The target was the DUF2642 domain-containing protein from Paenibacillus.

Target sequence: MYYEAGRPTMPMSSATAVPPGKYMYTPELPHLMQALRPTYWVVTEPVFMDHLLMHVDQKIRLETAAGPLAGTLAGVAVDHVQIDVNGVPHHVRLSQIVYFTKA

Starting nanobody, numbered sequentially along the chain: QVQLQESGGGLVQAGGSLRLSCAASGSTFNIRRMGWYRQAPGKLRELVAAILVSGSTKYADSVKGRFTISRDNAKNTVYLQMNSLKAEDTAVYYCNALQLRGVRFVKYWGQGTQVTVSS

Predicted complex (target, then binder):
């Protein structure tokens, strides 16, 4: 980030495509990461979570790495969902969901 | 926490219209979905309509084409326009919000507003 007189231009060094969503790249990012020193990193899928939110309290079918589950979507978290299958809570990691459909 | 206040319920003749409002107050940051459920006597509470922060909407099959959900993000308020009302629409209507609190979505409920459709 430059604040010199005139019209500073900060070159974008990325040549790669970025996923959909709002992203910010800056040459200061490596420095910011060192200053923050985060304890945990969580991969999030915010668009997928928003689609799941439409089905809270509705019957859905999840295709998981361990096979299909059908039940009522009771809750959503950033890293997992709760699906109630015949009254039994199942906590399924988002990373283990291949897709879901309406039930 | 989030408080939800419904308004706009009442008695209406079949074929009539009502507009429900639900205002969210308190710590309203990161509310990602708002919506309406209803519960008639002796029945389970059912989702009627929902709207995401993106503007995407969903409706129960029984109300499609008659009900419209909308929102005013500046006021954290959601509306349900109910047209062509039928006796089977008689129920207590509850506002609902899903808020991301830390890493989980938390559900909030209003106290409900009665809608009665007379023949």
């Amino acid at each position: 980030m430059y604040y010199e007189a005139g019209r500073p231009t900060m070159p974008m060094s990325s040549a790669t495509a970025v996923p959909p969503g709002k992203y910010m790249y800056t040459p200061e990012l490596p420095h910011l990461m060192q200053a923050l020193r985060p304890t945990y990193w969580v991969v999030t899928e915010p668009v997928f979570m928003d689609h799941l939110l439409m089905h809270v309290d509705q019957k859905i079918r999840l295709e998981t790495a361990a096979g299909p589950l059908a039940g009522t979507l009771a809750g959503v978290a950033v890293d997992h969902v709760q699906i109630d299958v015949n009254g039994v809570p199942h906590h399924v990691r988002l990373s283990q969901i291949v897709y879901f459909t309406k039930a | 926490q989030v408080q939800l206040q419904e308004s706009g319920g009442g008695l209406v003749q079949a074929g009539g219209s009502l507009r429900l409002s639900c205002a969210a107050s308190g710590s309203t940051f990161n509310i990602r979905r708002m919506g309406w459920y209803r519960q008639a006597p002796g029945k389970l509470r059912e989702l009627v309509a929902a709207i995401l922060v993106s503007g995407s909407t969903k409706y129960a099959d029984s109300v499609k084409g008659r009900f419209t959900i909308s929102r005013d993000n500046a006021k954290n308020t959601v509306y349900l326009q109910m047209n062509s009302l039928k006796a089977e629409d008689t129920a207590v209507y509850y506002c609902n919000a899903l808020q991301l609190r830390g890493v989980r979505f938390v559900k909030y409920w209003g106290q409900g507003t009665q809608v009665t459709v007379s023949s």

All structures and binding outcomes described here were computed, and none was measured.

## Mutant 1: Leu52Val

Leu52Val, in the nanobody's CDR2, was predicted to diminish binding. Leucine had rested against Asp50 and Met54 on a target helix, whereas the shorter valine reached only Met54. The binder's Ser56 settled against Met54 as well, but apparently did not make up for the lost reach. The starting design remained the parent.

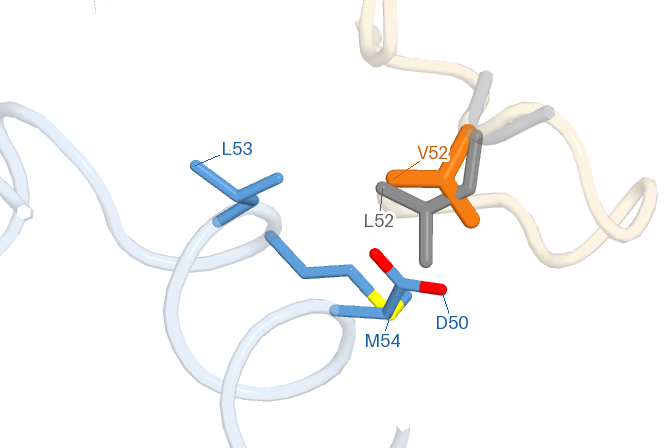
Leu52Val near target Asp50, Leu53 and Met54, with the old side chain in gray, the new one in orange and target residues in blue. In every panel, a dashed line is a polar contact in that particular model; the text follows the consensus of the predictions, so the two can differ.

## Mutant 2: Ser56Trp + Leu100Phe

Together, Ser56Trp + Leu100Phe were predicted to be neutral. In CDR2, Ser56 had only grazed the target's Met54, while tryptophan extended to its His51. In CDR3, Phe100 lay against target Val78 just as leucine had. Either both mutations mattered little or their effects cancelled, and the pair was not kept.

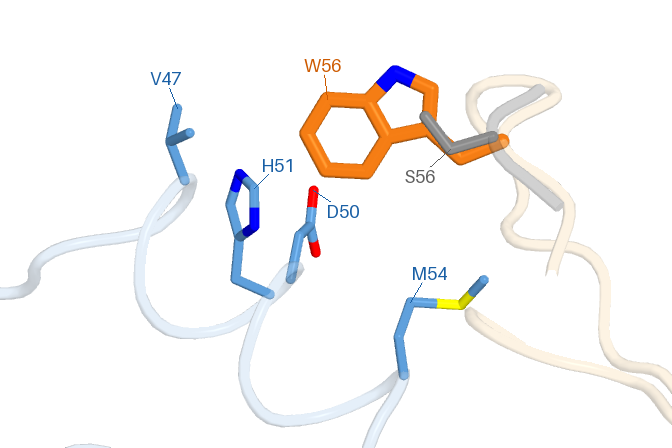
Ser56Trp beside target Asp50, His51 and Met54.

## Mutant 3: Leu98Arg

Predicted affinity decreased sharply with Leu98Arg in CDR3. Arginine preserved leucine's contact with target Val56, touched Leu53 and formed a salt bridge with Asp57. However, the binder's Lys107 lost its own bridge to Asp57 and its hydrogen bond to the Ala74 backbone, and binder Phe105 lost its backbone bond to target Val76. The new charge seemed to displace better interactions than it supplied.

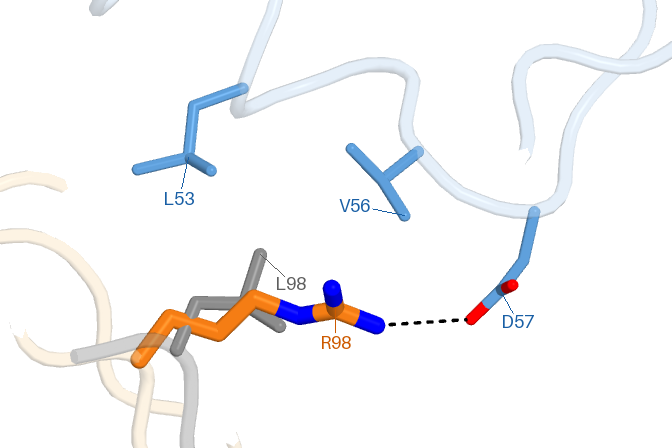
Leu98Arg with target Leu53, Val56 and Asp57.

## Mutant 4: Lys58Arg

Lys58Arg in CDR2 left predicted affinity about the same. Arginine retained the contact with target Met54 and added His55, but brought its positive charge near the target's Lys102. Elsewhere, binder Leu100 slipped off target Val78. The gains and costs may have balanced, and the parent kept lysine.

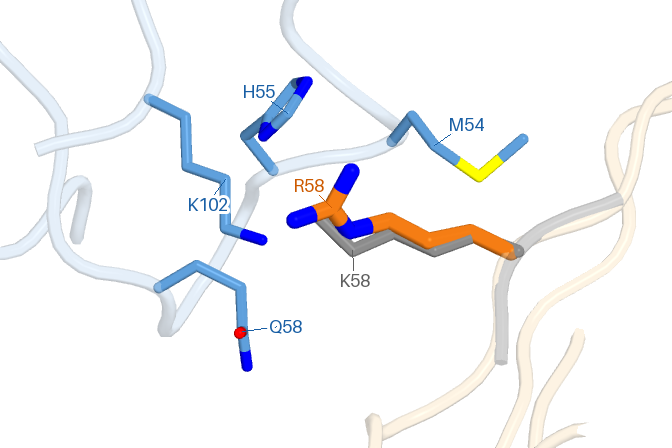
Lys58Arg among target Met54, His55, Gln58 and Lys102.

## Mutant 5: Arg32Phe + Arg33Lys

The CDR1 pair Arg32Phe + Arg33Lys was computed to be highly unfavorable. In the parent, Arg32 formed a salt bridge with target Asp50 and leaned on Leu53, while Arg33 hydrogen-bonded to the Leu53 backbone. Phenylalanine cannot form a salt bridge, and lysine has less reach and hydrogen-bonding capacity than arginine. The mutant could not be placed reliably on the target, and either mutation might have been responsible.

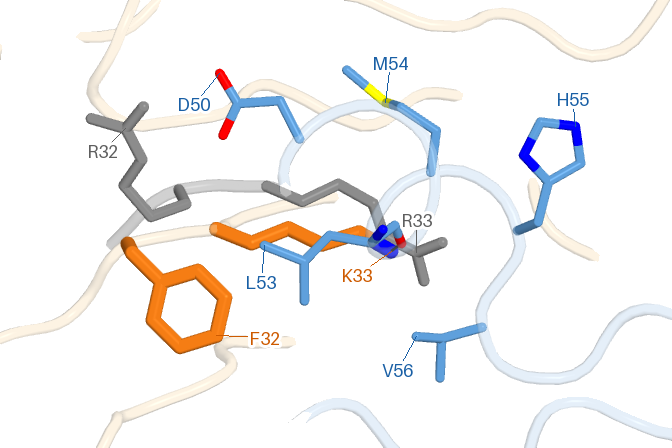
Arg32Phe + Arg33Lys near target Asp50, Leu53 and Met54.

## Mutant 6: Lys107Glu

Lys107Glu in CDR3 was predicted to diminish binding severely. Lysine had paired with target Asp57 and donated a hydrogen bond to the Ala74 backbone. Glutamate can do neither, and would set one negative charge against another. That probably explained the result, although the modelled complex was too uncertain to show new contacts.

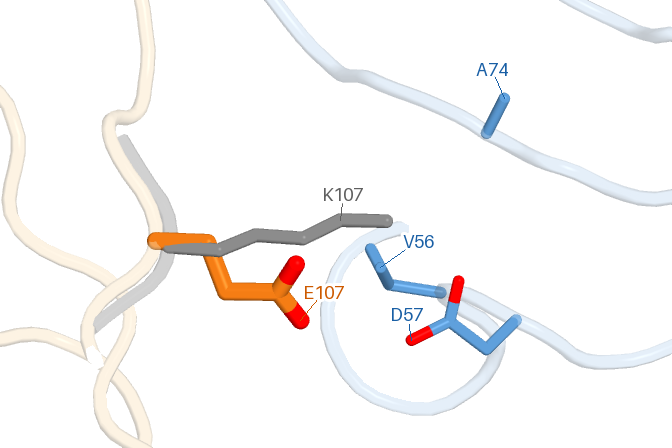
Lys107Glu, overlaid on the parent's pose, with target Val56, Asp57 and Ala74.

## Mutant 7: Val103Gly

Predicted affinity increased with Val103Gly in CDR3. Glycine gave up valine's side-chain contact with target Val78 but preserved the backbone-to-backbone hydrogen bond to it, and binder Phe105 gained contact with target Met49. Glycine permits backbone angles that valine resists, so the loop may have settled more comfortably against the target. This mutant became the parent.

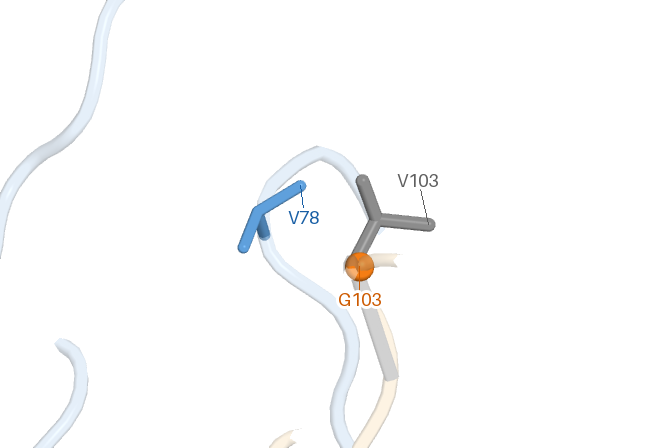
Val103Gly next to target Val78.

## Mutant 8: Ser56Trp

On its own, Ser56Trp was predicted to boost binding. The small serine had scarcely reached target Met54, and the broad indole ring now lay against His51, probably covering helix surface that had gone unused. Mutant 2 showed the same contact without a benefit, so either Leu100Phe had offset it or the gain depended on Gly103. Trp56 was carried forward.

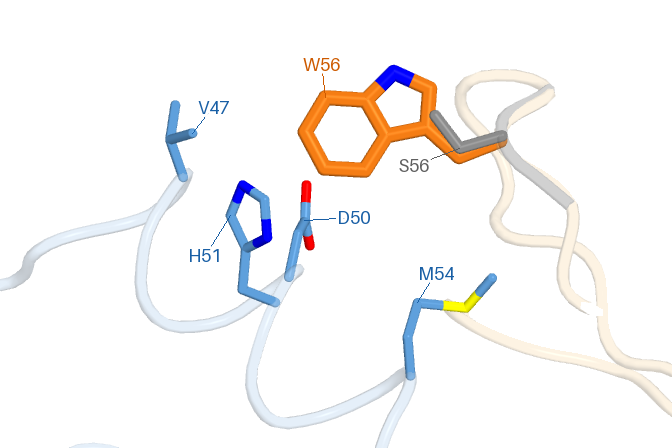
Ser56Trp with target Val47, Asp50, His51 and Met54.

## Mutant 9: Leu52Asn + Arg104Glu

Leu52Asn + Arg104Glu was predicted to be deleterious. Asn52 stayed on target Met54 and traded leucine's packing against Asp50 for a hydrogen bond to its backbone. In CDR3, Glu104 touched target Ala77 as arginine had, despite the reversed charge. Binder Lys58 and Lys64 came close to the like-charged target Lys102, and binder Phe105 left target Met49. These shifts may have hurt, but could not be assigned to either mutation.

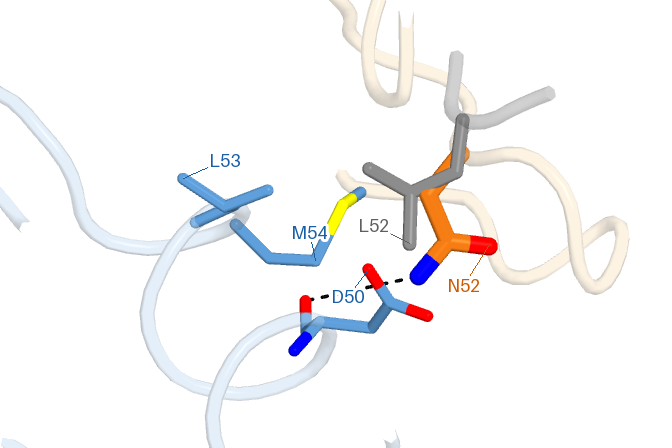
Leu52Asn beside target Asp50, Leu53 and Met54.

## Mutant 10: Lys58Arg + Lys107Leu

Combining Lys58Arg + Lys107Leu was computed to be very unfavorable, and no dependable binding pose emerged. Lys58Arg alone had been neutral in an earlier parent, which pointed to Lys107Leu as the likelier cause. Leucine could replace neither the salt bridge to target Asp57 nor the hydrogen bond to Ala74. Removing the positive charge therefore seemed costly even without reversing it.

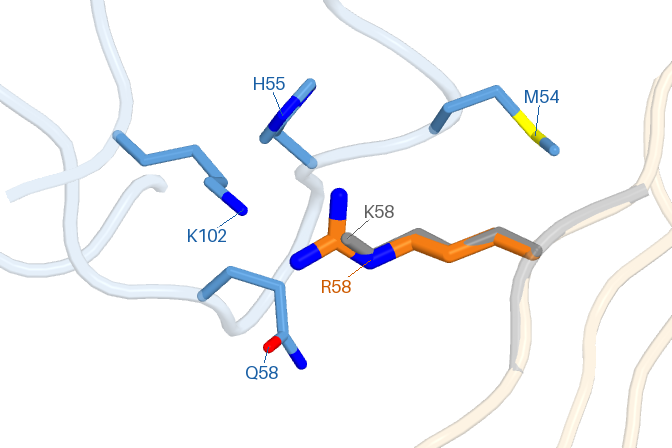
Lys58Arg, overlaid on the parent's pose, near target Met54, His55, Gln58 and Lys102.

## Mutant 11: Leu98Ile + Gly103Val

Predicted affinity decreased steeply with Leu98Ile + Gly103Val. Ile98 still touched target Val56, and Val103 regained its side-chain contact with Val78, but binder Leu100 and Arg104 lost their contacts with target Val78 and Ala77, respectively. Both new residues branch close to the backbone and may have constrained CDR3. Restoring valine undid an earlier gain, while isoleucine's share of the loss remained unknown.

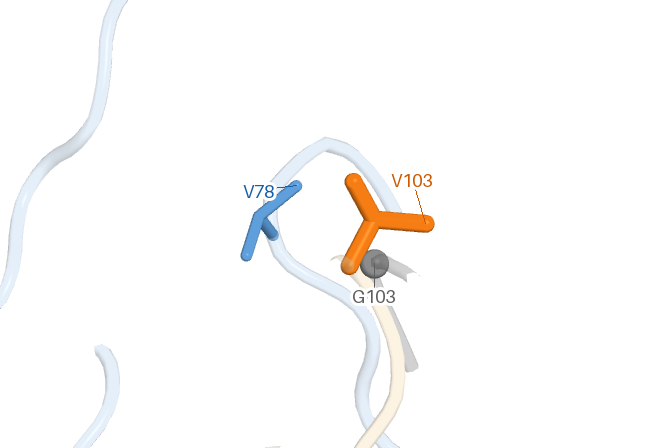
Gly103Val against target Val78.

## Mutant 12: Phe105Trp

Phe105Trp in CDR3 was predicted to be strongly deleterious. Phenylalanine had nestled among target Met49, Leu53 and Val76, pairing its backbone with that of Val76. Tryptophan left Met49 and spread toward Gly75 and Ala77. It still hydrogen-bonded to Val76, but no longer backbone to backbone, and binder Arg104 lost touch with target Ala77. The double ring was probably too bulky to sit in the same way.

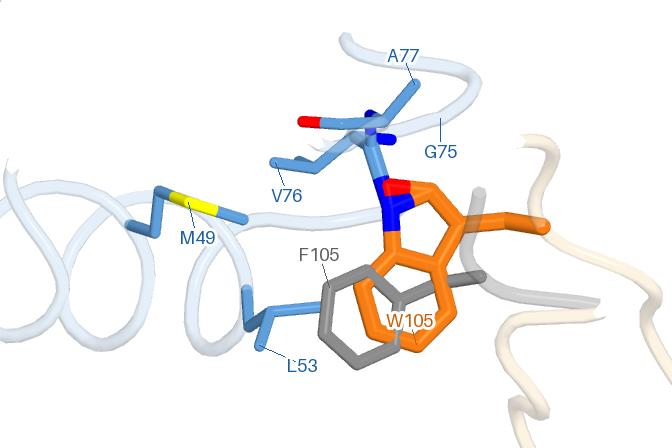
Phe105Trp among target Met49, Leu53, Gly75, Val76 and Ala77.

## Mutant 13: Arg33Tyr

A large decrease in predicted affinity followed Arg33Tyr in CDR1. Tyrosine lay against target Leu53 and Met54 but lacked arginine's hydrogen bond to the Leu53 backbone. The binder's framework residue Tyr37 also lost both its hydrogen bond and its packing with target Asp57. The rigid ring appeared to disturb a polar arrangement that extra nonpolar contact could not replace.

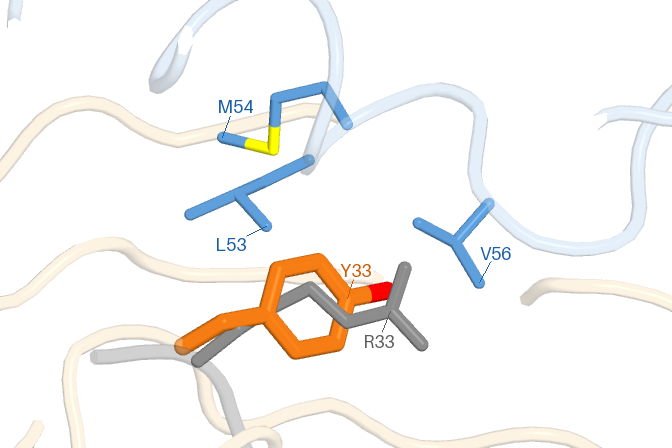
Arg33Tyr with target Leu53, Met54 and Val56.

## Mutant 14: Phe105Tyr

Phe105Tyr was predicted to be neutral. Like tryptophan, tyrosine lost target Met49, but it retained Leu53, Val76 and the backbone pairing with Val76. This suggested that a single ring and an intact backbone bond mattered more than reaching Met49. Phenylalanine stayed in the parent.

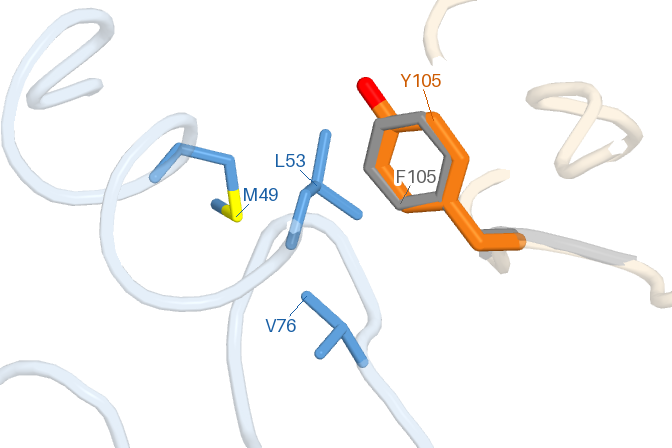
Phe105Tyr beside target Met49, Leu53 and Val76.

## Mutant 15: Leu52Asn + Ser54Lys

The CDR2 pair Leu52Asn + Ser54Lys was predicted to be beneficial. Binder Ser54 had made no lasting contact, whereas lysine formed a salt bridge with target Asp50. Asn52 relinquished leucine's contact with Asp50 but stayed on target Met54. The new charge pair was a plausible source of the gain, though neither mutation was tested alone. Both entered the parent.

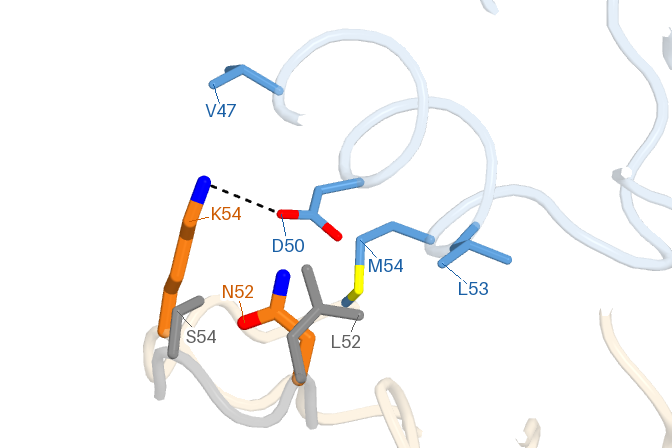
Leu52Asn + Ser54Lys near target Asp50, Leu53 and Met54.

## Mutant 16: Leu98Phe + Leu100Val

Leu98Phe + Leu100Val in CDR3 was predicted to diminish binding greatly. Phe98 added target Leu53 to the existing Val56 contact, while the shorter Val100 no longer held Val78. Binder Lys107 lost its hydrogen bond to target Ala74, and binder Leu47 and Trp56 came away from target Gln58 and Met54, respectively. Crowding at one position, lost reach at the other, or both could have unsettled the interface.

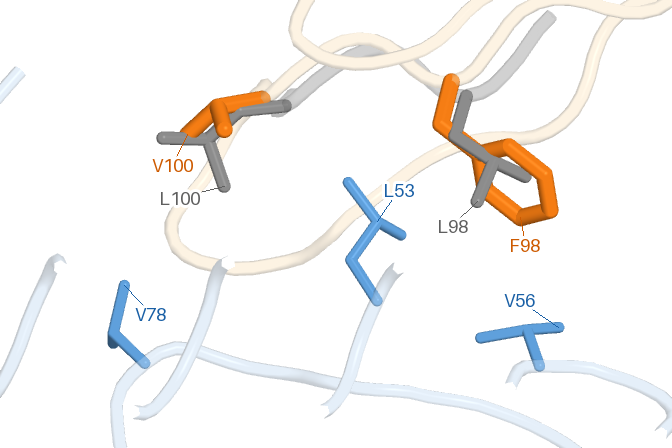
Leu98Phe + Leu100Val with target Leu53, Val56 and Val78.

## Mutant 17: Phe29Gly

Predicted affinity was essentially unchanged by Phe29Gly in CDR1. Neither residue made a consistent contact with the target, which fitted the lack of effect. The mutation was not retained.

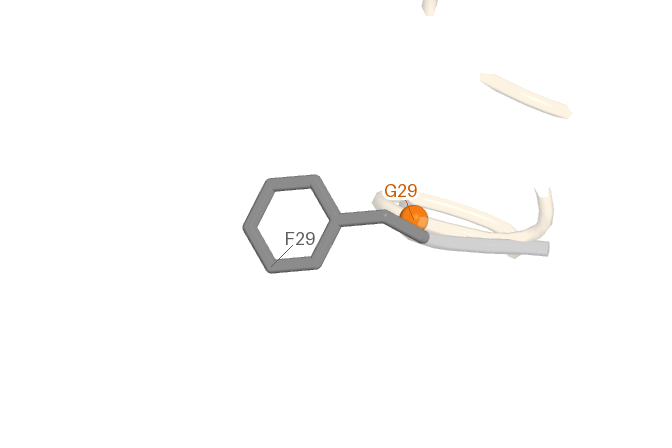
Phe29Gly, with no target residue near enough to be drawn.

## The final design and what the predictions favored

The best design was mutant 15, carrying Leu52Asn + Ser54Lys + Ser56Trp + Val103Gly. Its interface was modelled with confidence, and its predicted affinity was far above that of the starting nanobody.

Final sequence: QVQLQESGGGLVQAGGSLRLSCAASGSTFNIRRMGWYRQAPGKLRELVAAINVKGWTKYADSVKGRFTISRDNAKNTVYLQMNSLKAEDTAVYYCNALQLRGGRFVKYWGQGTQVTVSS

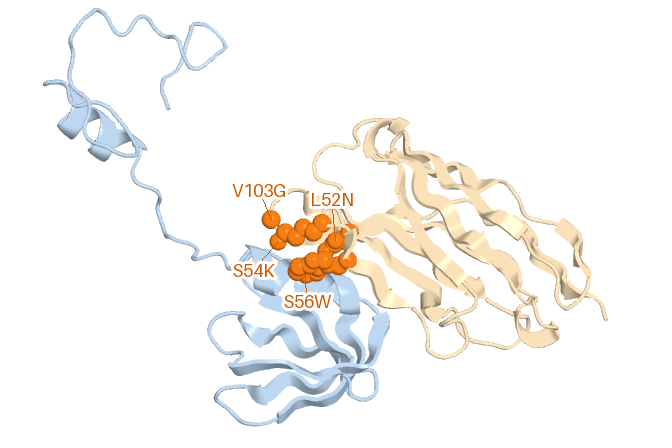
The final complex, with the target in pale blue, the binder in pale orange and side chains that differ from the start as orange spheres.

The predictions favored positive charges facing the target's two aspartates. Binder Arg32 and Lys54 paired with Asp50, while Lys107 paired with Asp57, assisted by a hydrogen bond from Tyr37. They also favored side chains that could donate hydrogen bonds to the target backbone, with Arg33 reaching Leu53 and Lys107 reaching Ala74. Along the target helix, a large aromatic at binder position 56 was favored for covering Asp50, His51 and Met54.

In CDR3, fit appeared to count for more than bulk. The favored arrangement placed Leu98 on target Val56, Leu100 on Val78, and a single aromatic ring at position 105 on Leu53 and Val76. Glycine was preferred to valine at 103, with the backbones of residues 103 and 105 bonded to target Val78 and Val76.

The changes to avoid, by these predictions, were losing the positive charge at binder position 107, replacing Arg33, putting tryptophan at 105, and placing arginine at 98, where it appeared to compete with Lys107. Added contacts were generally not favored when they came at the expense of existing hydrogen bonds and salt bridges.